# Side-chain chemistry of a nanobody against a Planctomycetaceae SPOR domain protein

A protein surface that mixes charged, polar and aromatic groups poses a chemical problem: a binder has to cover the nonpolar parts without burying polar groups that then lack a partner. The target here, a SPOR domain-containing protein from Planctomycetaceae, offered such a site, made of β-strands and loops bearing arginine, lysine, tyrosine, glutamine and aspartate. The binder was a nanobody of 125 residues.

Target sequence: MFTFAVRLKQYQNDWYITVDGHRNAVHLRQKLQRKGLEGSRLQQLDGTSNYTFRIPQTSLATRVQLQKILRQHQQVRLLP

Starting nanobody: QVQLVETGGGLVQTGGSLRLSCKASGRTSSILVMGWFRQAPGKERDFVAKIRLPFDTTTYADSVKGRFTISRDNASNMVYLLMNNLKPEDTAVYYCAAAKDFFSKLTRPSEYDYWGQGTQVTVSS

Backbone model:
């Protein structure tokens, strides 16, 4: 089973998620959207295979829900 | 509403090093990218390096990769450009720039919202 790296960081009341691989980023963003966590469009980070999107934090529950989904995902390797 | 002030320019011999600093002040919370550009006499303003918040992802022009390092101090609103192994071709006025736009490639001057006044770097042979 192959995993892909994910980083998660809060900045200015938004959660930024960086995902290794375009297909992985698309699928993770779609999964989060189905759980009610609407993400921005994807931005490729220049010179890398990483893609970033953001999810607005509308409540404290947003953080808990987002972290729970990422930690429970069998293929996500959540980096510090 | 955002002010950028560069310091650290000067005269240095080929092979030398300099560190440029950029202090951001004002409404800095809207800034998502900070970068450095340079302009040699008779040339256009060229991209040097940028750092994208919040992960501090760095991008460099090919001509400076391996020699220059951009970094940031979040607590002080400072951005730095460490320039090692300087060459006469690096002689230019160096400008700090900042952008609110997360989604542009941000290698063109027109994509940046705020600019410093520049600091001269001169590399003698």
């Amino acid at each position: 089973m192959f995993t892909f790296a994910v980083r998660l960081k809060q900045y200015q009341n938004d959660w930024y998620i960086t995902v290794d691989g375009h297909r992985n980023a698309v699928h993770l963003r779609q999964k989060l959207q189905r759980k009610g966590l609407e993400g921005s469009r994807l931005q490729q980070l220049d010179g890398t295979s990483n893609y970033t999107f953001r999810i607005p934090q509308t409540s404290l529950a947003t953080r808990v829900q987002l972290q729970k989904i990422l930690r429970q995902h069998q293929q996500v390797r959540l980096l510090p | 509403q955002v002010q950028l002030v560069e310091t650290g320019g000067g005269l240095v011999q080929t092979g030398g090093s300099l560190r440029l600093s950029c202090k951001a002040s004002g409404r800095t919370s809207s800034i998502l990218v900070m970068g450095w550009f340079r302009q040699a006499p008779g040339k256009e303003r060229d991209f040097v390096a940028k750092i994208r918040l919040p992960f501090d992802t760095t991008t460099y022009a090919d001509s400076v990769k391996g020699r220059f390092t951009i970094s940031r101090d979040n607590a002080s609103n400072m951005v730095y450009l460490l320039m090692n192994n300087l060459k006469p071709e690096d002689t230019a006025v160096y400008y700090c720039a900042a952008a609110k736009d997360f989604f542009s490639k941000l290698t063109r001057p027109s994509e940046y919202d705020y600019w410093g006044q520049g600091t001269q770097v001169t590399v003698s042979s």

All structures and binding outcomes described here were predicted by a model, and none was measured in an assay. Residues are numbered sequentially along each chain, not by an antibody scheme. Each candidate carried substitutions in the nanobody and was compared with the incumbent, the best design up to that point.

## CDR2 and the target's strands

The first candidate combined P54I and F55R. Pro54 had rested against the target's Lys9, Tyr11 and Tyr16, with a backbone hydrogen bond to Lys9, while Phe55 had covered target Arg7, Leu8, Lys9 and Tyr16. The candidate was predicted to bind worse. The model could not place it reliably, so its contacts were unknown. An arginine beside two basic target residues may have been repelled, and losing proline may have loosened the loop.

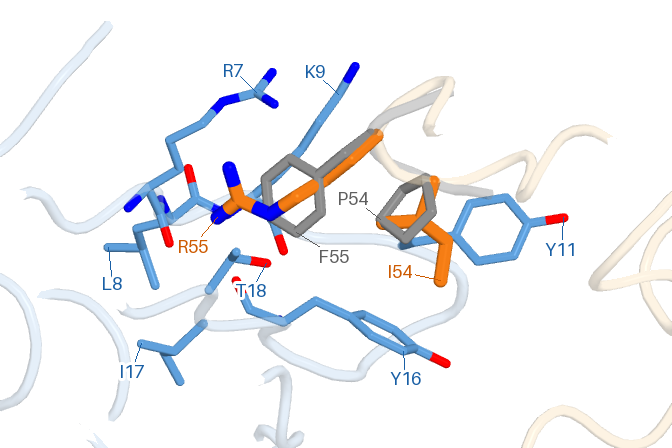
P54I and F55R laid onto the earlier pose near target Arg7, Lys9, Tyr11 and Tyr16, with old side chains gray, new ones orange and target residues blue. In every panel, a dashed line is a polar contact in that particular model; the text counts only contacts that most of the models share.

Next came R52S with F55W. Arg52 had only grazed the target's Gln43 and Leu45, and Phe55 lay over the stretch from Arg7 to Lys9. This pair ranked worse and yielded no trustworthy structure. Tryptophan preserved an aromatic face but may have been too large, although Arg52 could also have had a role in supporting the loop.

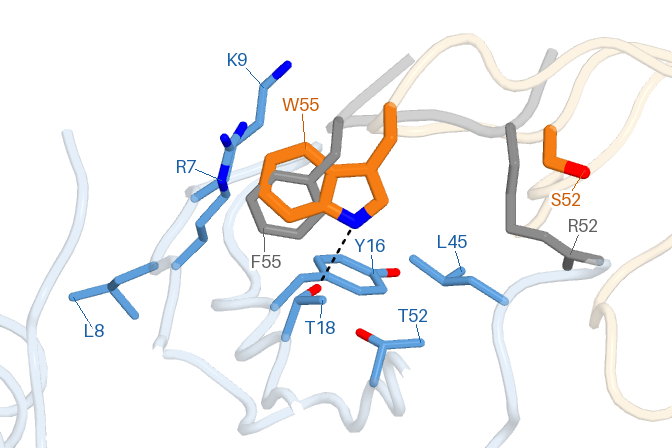
R52S and F55W, with target Arg7, Leu8, Lys9, Tyr16 and Leu45.

F55V changed only the ring that covered those strand residues and target Tyr16. It was predicted to be deleterious, and the binding geometry became uncertain. As a lone substitution, it suggested that hydrophobicity was not enough here: a short, branched valine probably could not span the surface that a flat ring did.

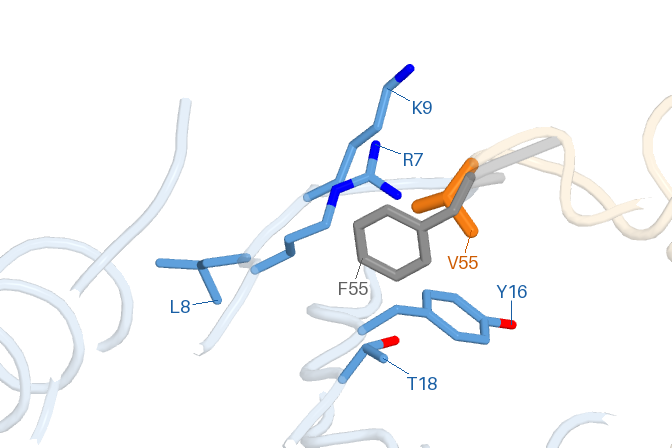
F55V laid onto the earlier pose, beside target Arg7, Leu8, Lys9 and Tyr16.

L53I and F55Y were both conservative, altering a leucine that touched target Tyr11 and the same phenylalanine. The result was inferior by the score, with no dependable placement. Either the added hydroxyl or isoleucine's branching close to the backbone might have disturbed a snug fit.

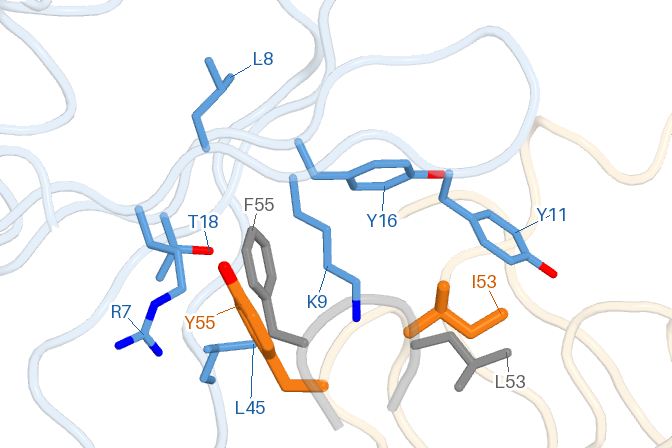
L53I and F55Y, with target Arg7, Lys9, Tyr11 and Tyr16.

## Contacts across the three CDRs

Another candidate joined S29T in CDR1 to T57F in CDR2. Ser29 had made a backbone hydrogen bond to target Gln12, and Thr57 had leaned on target Leu45. It was predicted to bind better and became the incumbent, carrying both substitutions forward. Thr29 kept the hydrogen bond, while Phe57 contacted the target's Thr18 as well as Leu45. A ring covering more nonpolar surface was a plausible explanation, though neither substitution was tested alone.

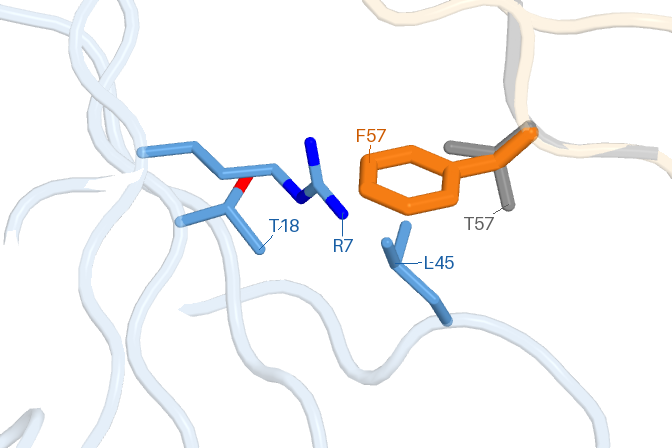
T57F, with target Arg7, Thr18 and Leu45.

F55G and F102V replaced the CDR2 ring over the target's strands and a CDR3 ring that, in this incumbent, sat on target Thr52. The candidate ranked far worse and could not be positioned with confidence. Removing aromatic surface from both loops probably cost much of the packing, and glycine may also have made CDR2 more flexible.

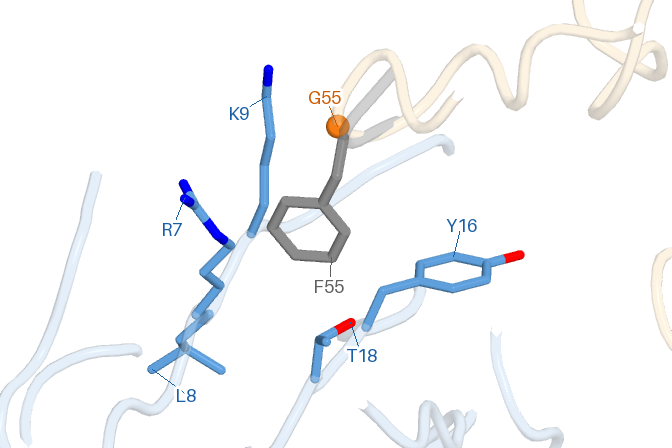
F55G laid onto the earlier pose, beside target Arg7, Leu8, Lys9 and Tyr16.

T29I and F57L revisited the residue whose backbone bonded to target Gln12 and the ring against target Thr18 and Leu45. Together they were predicted to be deleterious, and no convincing complex emerged. Leucine may have lacked the ring's reach, or isoleucine may have been poorly suited beside a polar glutamine.

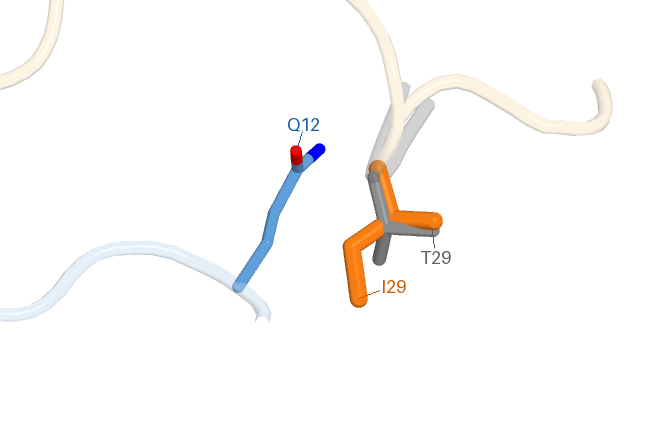
T29I beside target Gln12.

I31W enlarged a CDR1 residue that had met target Tyr11 through a backbone hydrogen bond. It was predicted to be neutral and was not kept. Trp31 made the same bond, as might be expected of a main-chain interaction. Elsewhere, the binder's Leu32 gained contact with target Tyr16, but its Arg72 came near the like-charged target Lys9. The larger side chain seemed to find nothing useful to touch.

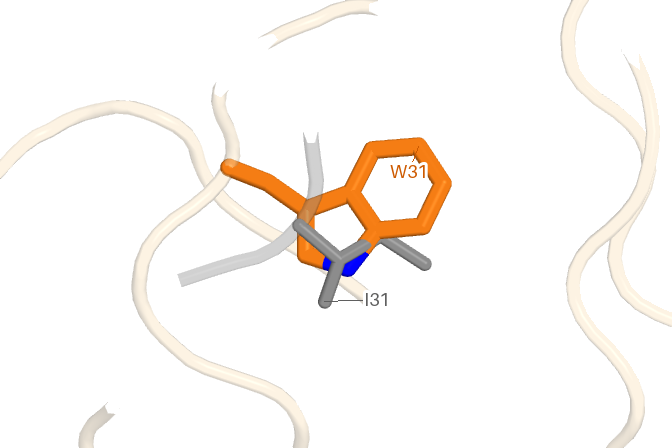
I31W, with no target residue close enough to be drawn.

F57Q and F103D put polar groups in place of two rings, the first on target Thr18 and Leu45, the second on target Ser40, Gln43 and Arg54. The combination was inferior by the score, and its docking was unresolved. Aspartate might seem a natural partner for nearby arginines, but any attraction apparently failed to offset the loss of ring packing.

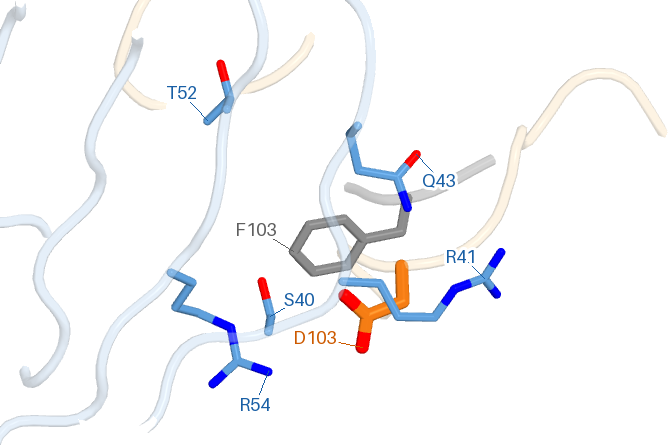
F103D, with target Ser40, Arg41, Gln43 and Arg54.

P54F was paired with S104E. The proline lay against the target's Lys9, Tyr11 and Tyr16, whereas the serine scarcely reached target Gln43. This candidate was predicted to bind far worse, without a credible pose. A bulky ring may have crowded the space proline occupied or changed the turn, though the new negative charge could also have contributed.

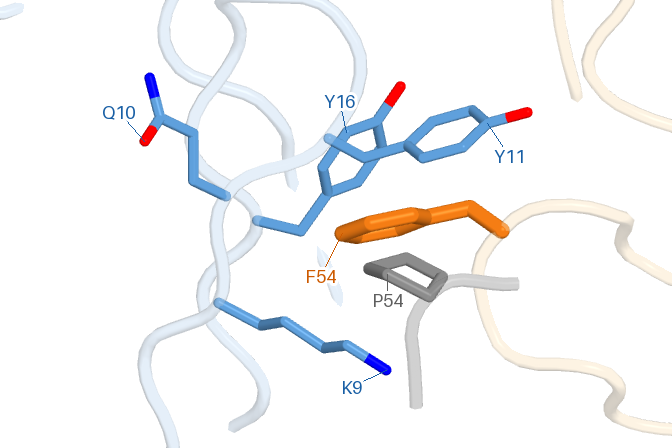
P54F, with target Lys9, Gln10, Tyr11 and Tyr16.

T29S restored the original serine at the backbone contact with target Gln12, and F103Y added a hydroxyl to the ring on target Ser40, Gln43 and Arg54. The candidate ranked about the same, so the incumbent stayed. Ser29 retained the hydrogen bond, Tyr103 lay against target Arg41 and Gln43, and the binder's Phe55 picked up target Thr18. Both substitutions appeared tolerable, unless small effects had cancelled.

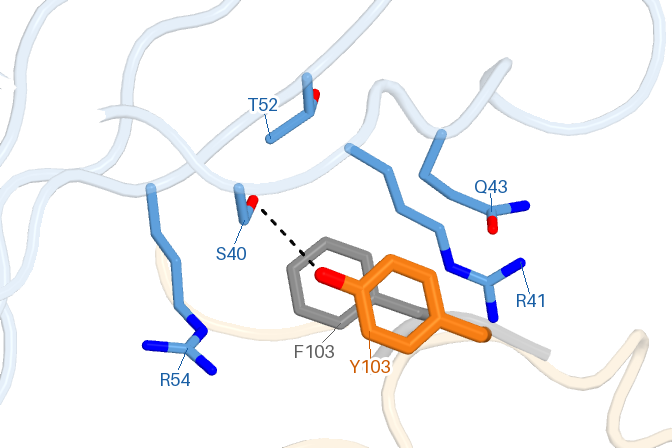
F103Y, with target Ser40, Arg41, Gln43 and Arg54.

F57I and F102D exchanged the ring on target Thr18 and Leu45 for a branched chain, and the ring on target Thr52 for an acid. They ranked worse, leaving the arrangement of the complex in doubt. Like leucine and glutamine, isoleucine may have covered less than Phe57, and an aspartate at 102 would probably have been costly to bury.

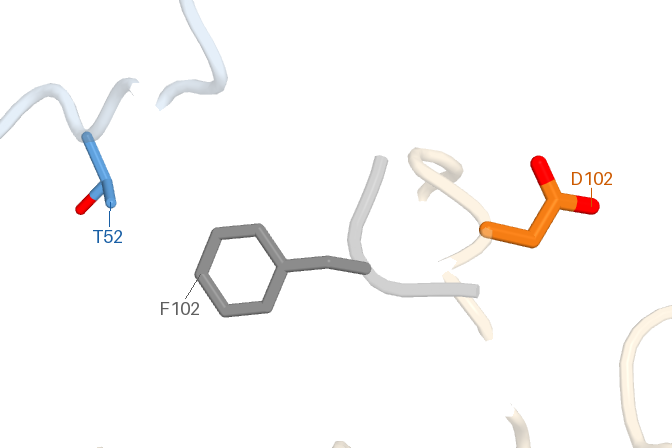
F102D laid onto the earlier pose, beside target Thr52.

## CDR3 and the target loop from Ser40 to Asp46

F103Y returned, this time with L106G. Phe103 touched the target's Ser40, Gln43 and Arg54, while Leu106 had no persistent target contact. The candidate was superior by the score, and both substitutions passed into the new incumbent. Tyr103 packed against target Arg41 and hydrogen-bonded to its backbone, Gly106 made no lasting contact, and Phe55 again reached target Thr18. Since F103Y had been neutral in its earlier pairing, glycine may have let the loop settle differently, but the credit could not be divided.

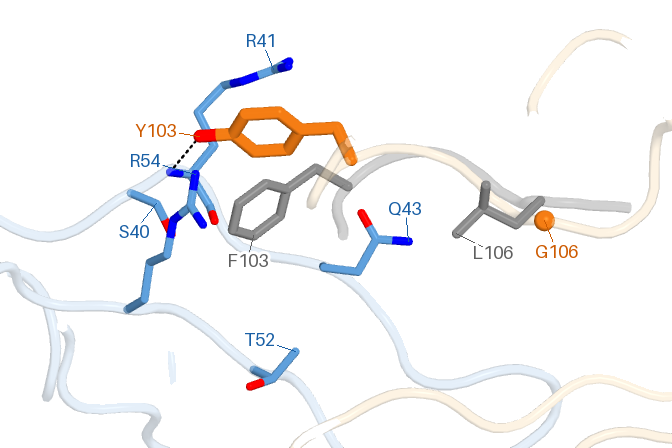
F103Y and L106G, with target Ser40, Arg41, Gln43 and Arg54.

T107W altered a CDR3 threonine that had made no consistent contact with the target. It was predicted to bind far better and took over as incumbent. Trp107 lay against target Asp46, and the binder's Lys105 now packed against target Gln43. The gain belonged to this single substitution. The long indole probably bridged a gap that threonine could not, and may have steadied CDR3 along the target loop.

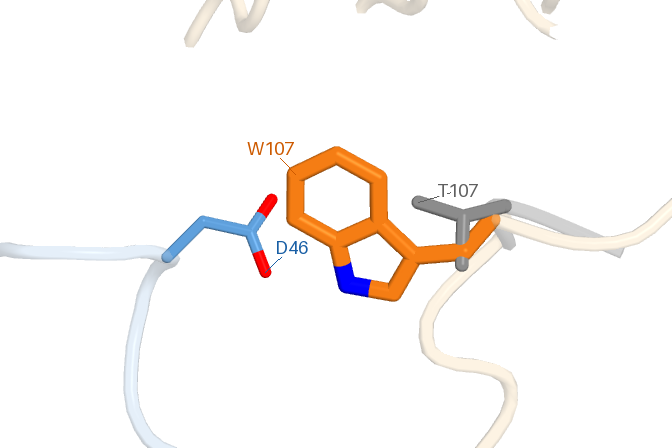
T107W beside target Asp46.

F102Q replaced a ring that by now contacted the target's Tyr16, Ser40, Gln43, Thr52, Phe53 and Arg54, and whose backbone bonded to Gln43. It ranked far worse. Gln102 merely brushed target Gln43 and Leu45. The effects spread to CDR2, where Pro54 lost its packing on target Lys9 and Thr59 lost both its packing and its hydrogen bond with target Asp46. Phe102 therefore seemed to seat the whole binder.

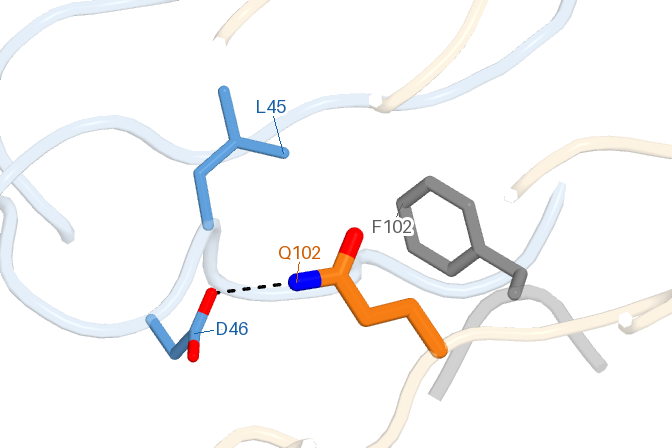
F102Q near target Leu45 and Asp46, with the old binder laid onto the new pose.

R52K and W107T changed the arginine at the fringe of target Gln43 and Leu45 and the tryptophan on target Asp46. The pair was predicted to be strongly deleterious. Lys52 formed a hydrogen bond to target Gln43, and Tyr103 gained a bond to target Ser40 and packing on Gln43. However, Thr107 had no stable contact, and Phe102 and Lys105 no longer packed against Gln43. Undoing T107W was the likely main cause, and the new hydrogen bonds did not compensate.

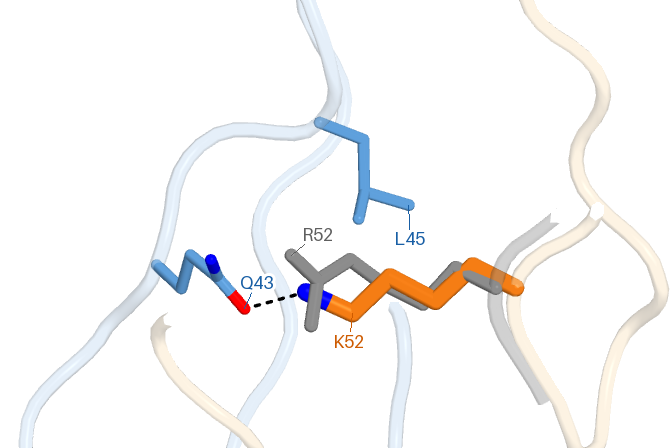
R52K, with target Gln43 and Leu45.

F55N and F102Y addressed the ring over target Arg7, Leu8, Lys9, Tyr16 and Thr18 and the ring nestled between the target's strands and Gln43. The candidate was far inferior by the score and had no reliable binding mode. Asparagine presumably left the strand patch uncovered, and tyrosine's hydroxyl may have lacked room, but the two effects could not be separated.

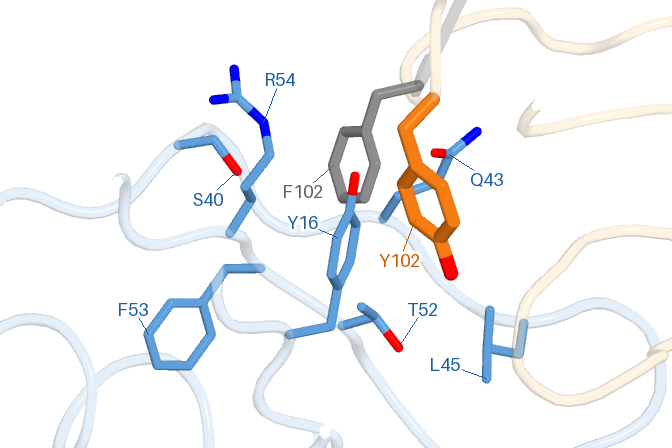
F102Y, with target Tyr16, Ser40, Gln43, Thr52, Phe53 and Arg54.

Y103Q and K105S replaced residues that each combined packing with a hydrogen bond, to target Arg41 and Gln43 respectively. This candidate was predicted to bind worse. Gln103 still bonded to the Arg41 backbone but lost the packing, and Ser105 hardly reached Gln43. Pro54 regained a backbone hydrogen bond to target Lys9, and Trp107 added a bond to target Asp46. The lost surface contact apparently mattered more than these polar gains.

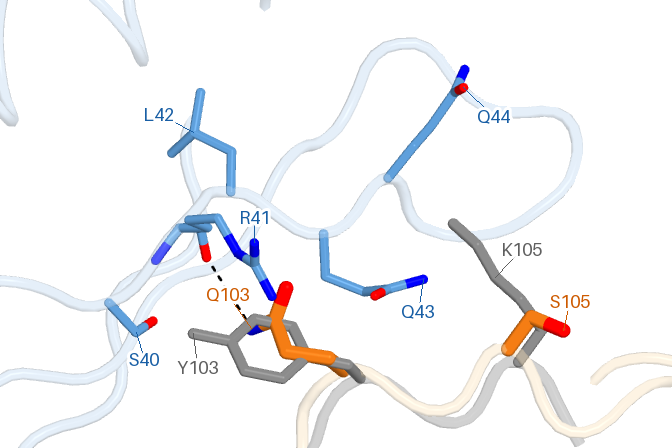
Y103Q and K105S, with the target loop from Ser40 to Gln44.

F102L put an aliphatic side chain in place of the ring enclosed by target Tyr16, Ser40, Gln43 and the strand from Thr52 to Arg54. It ranked far worse. Leu102 kept only the backbone bond to Gln43, while Lys105 and Trp107 lost their packing on target Gln43 and Asp46. Taken with F102Q, this suggested that the site needed phenylalanine's size and flat shape, beyond simple hydrophobicity.

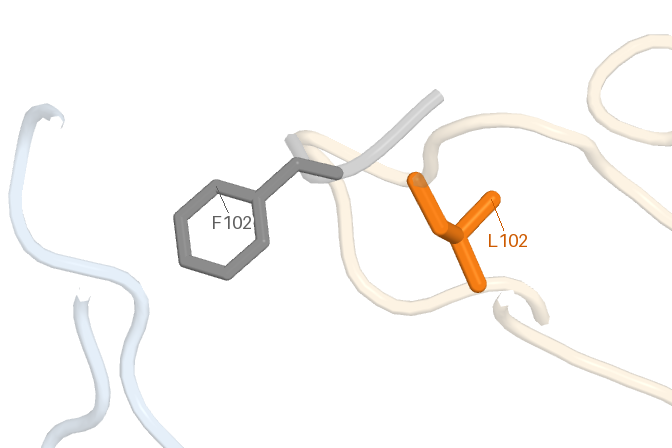
F102L with the old binder laid onto the new pose and no target residue close enough to be drawn.

## The whole interface

The best design was the incumbent established by T107W, carrying S29T, T57F, F103Y, L106G and T107W. It ranked far better than the starting nanobody, and its interface was predicted with confidence.

Final sequence: QVQLVETGGGLVQTGGSLRLSCKASGRTTSILVMGWFRQAPGKERDFVAKIRLPFDFTTYADSVKGRFTISRDNASNMVYLLMNNLKPEDTAVYYCAAAKDFYSKGWRPSEYDYWGQGTQVTVSS

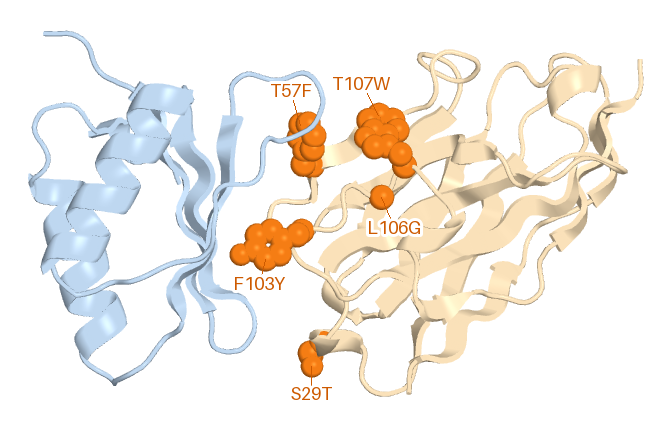
The final complex, with the target pale blue, the binder pale orange and the side chains that differ from the start shown as orange spheres.

The predictions favored a binder anchored by two phenylalanines: Phe55 across target Arg7, Leu8, Lys9, Tyr16 and Thr18, and Phe102 between the target's strands and Gln43. Single substitutions supported both, and no replacement at either position appeared in a candidate that matched its incumbent. Tryptophan at 107, against target Asp46, gave the clearest predicted gain.

On the less direct evidence of paired substitutions, the predictions also favored proline at 54, a ring at 57 over target Leu45, tyrosine at 103 on target Arg41 together with glycine at 106, and a long lysine at 105 along target Gln43. The binder's Lys50 salt bridge and Thr59 hydrogen bond to target Asp46 were present but untested. CDR1 held target Tyr11 and Gln12 partly through its backbone, and extra bulk at 31 brought no predicted benefit.

The changes to avoid were shrinking the interface rings, replacing them with polar or charged groups, and trading packing for additional hydrogen bonds. Polar as this site was, the predictions favored broad aromatic faces laid against it, with hydrogen bonds in support.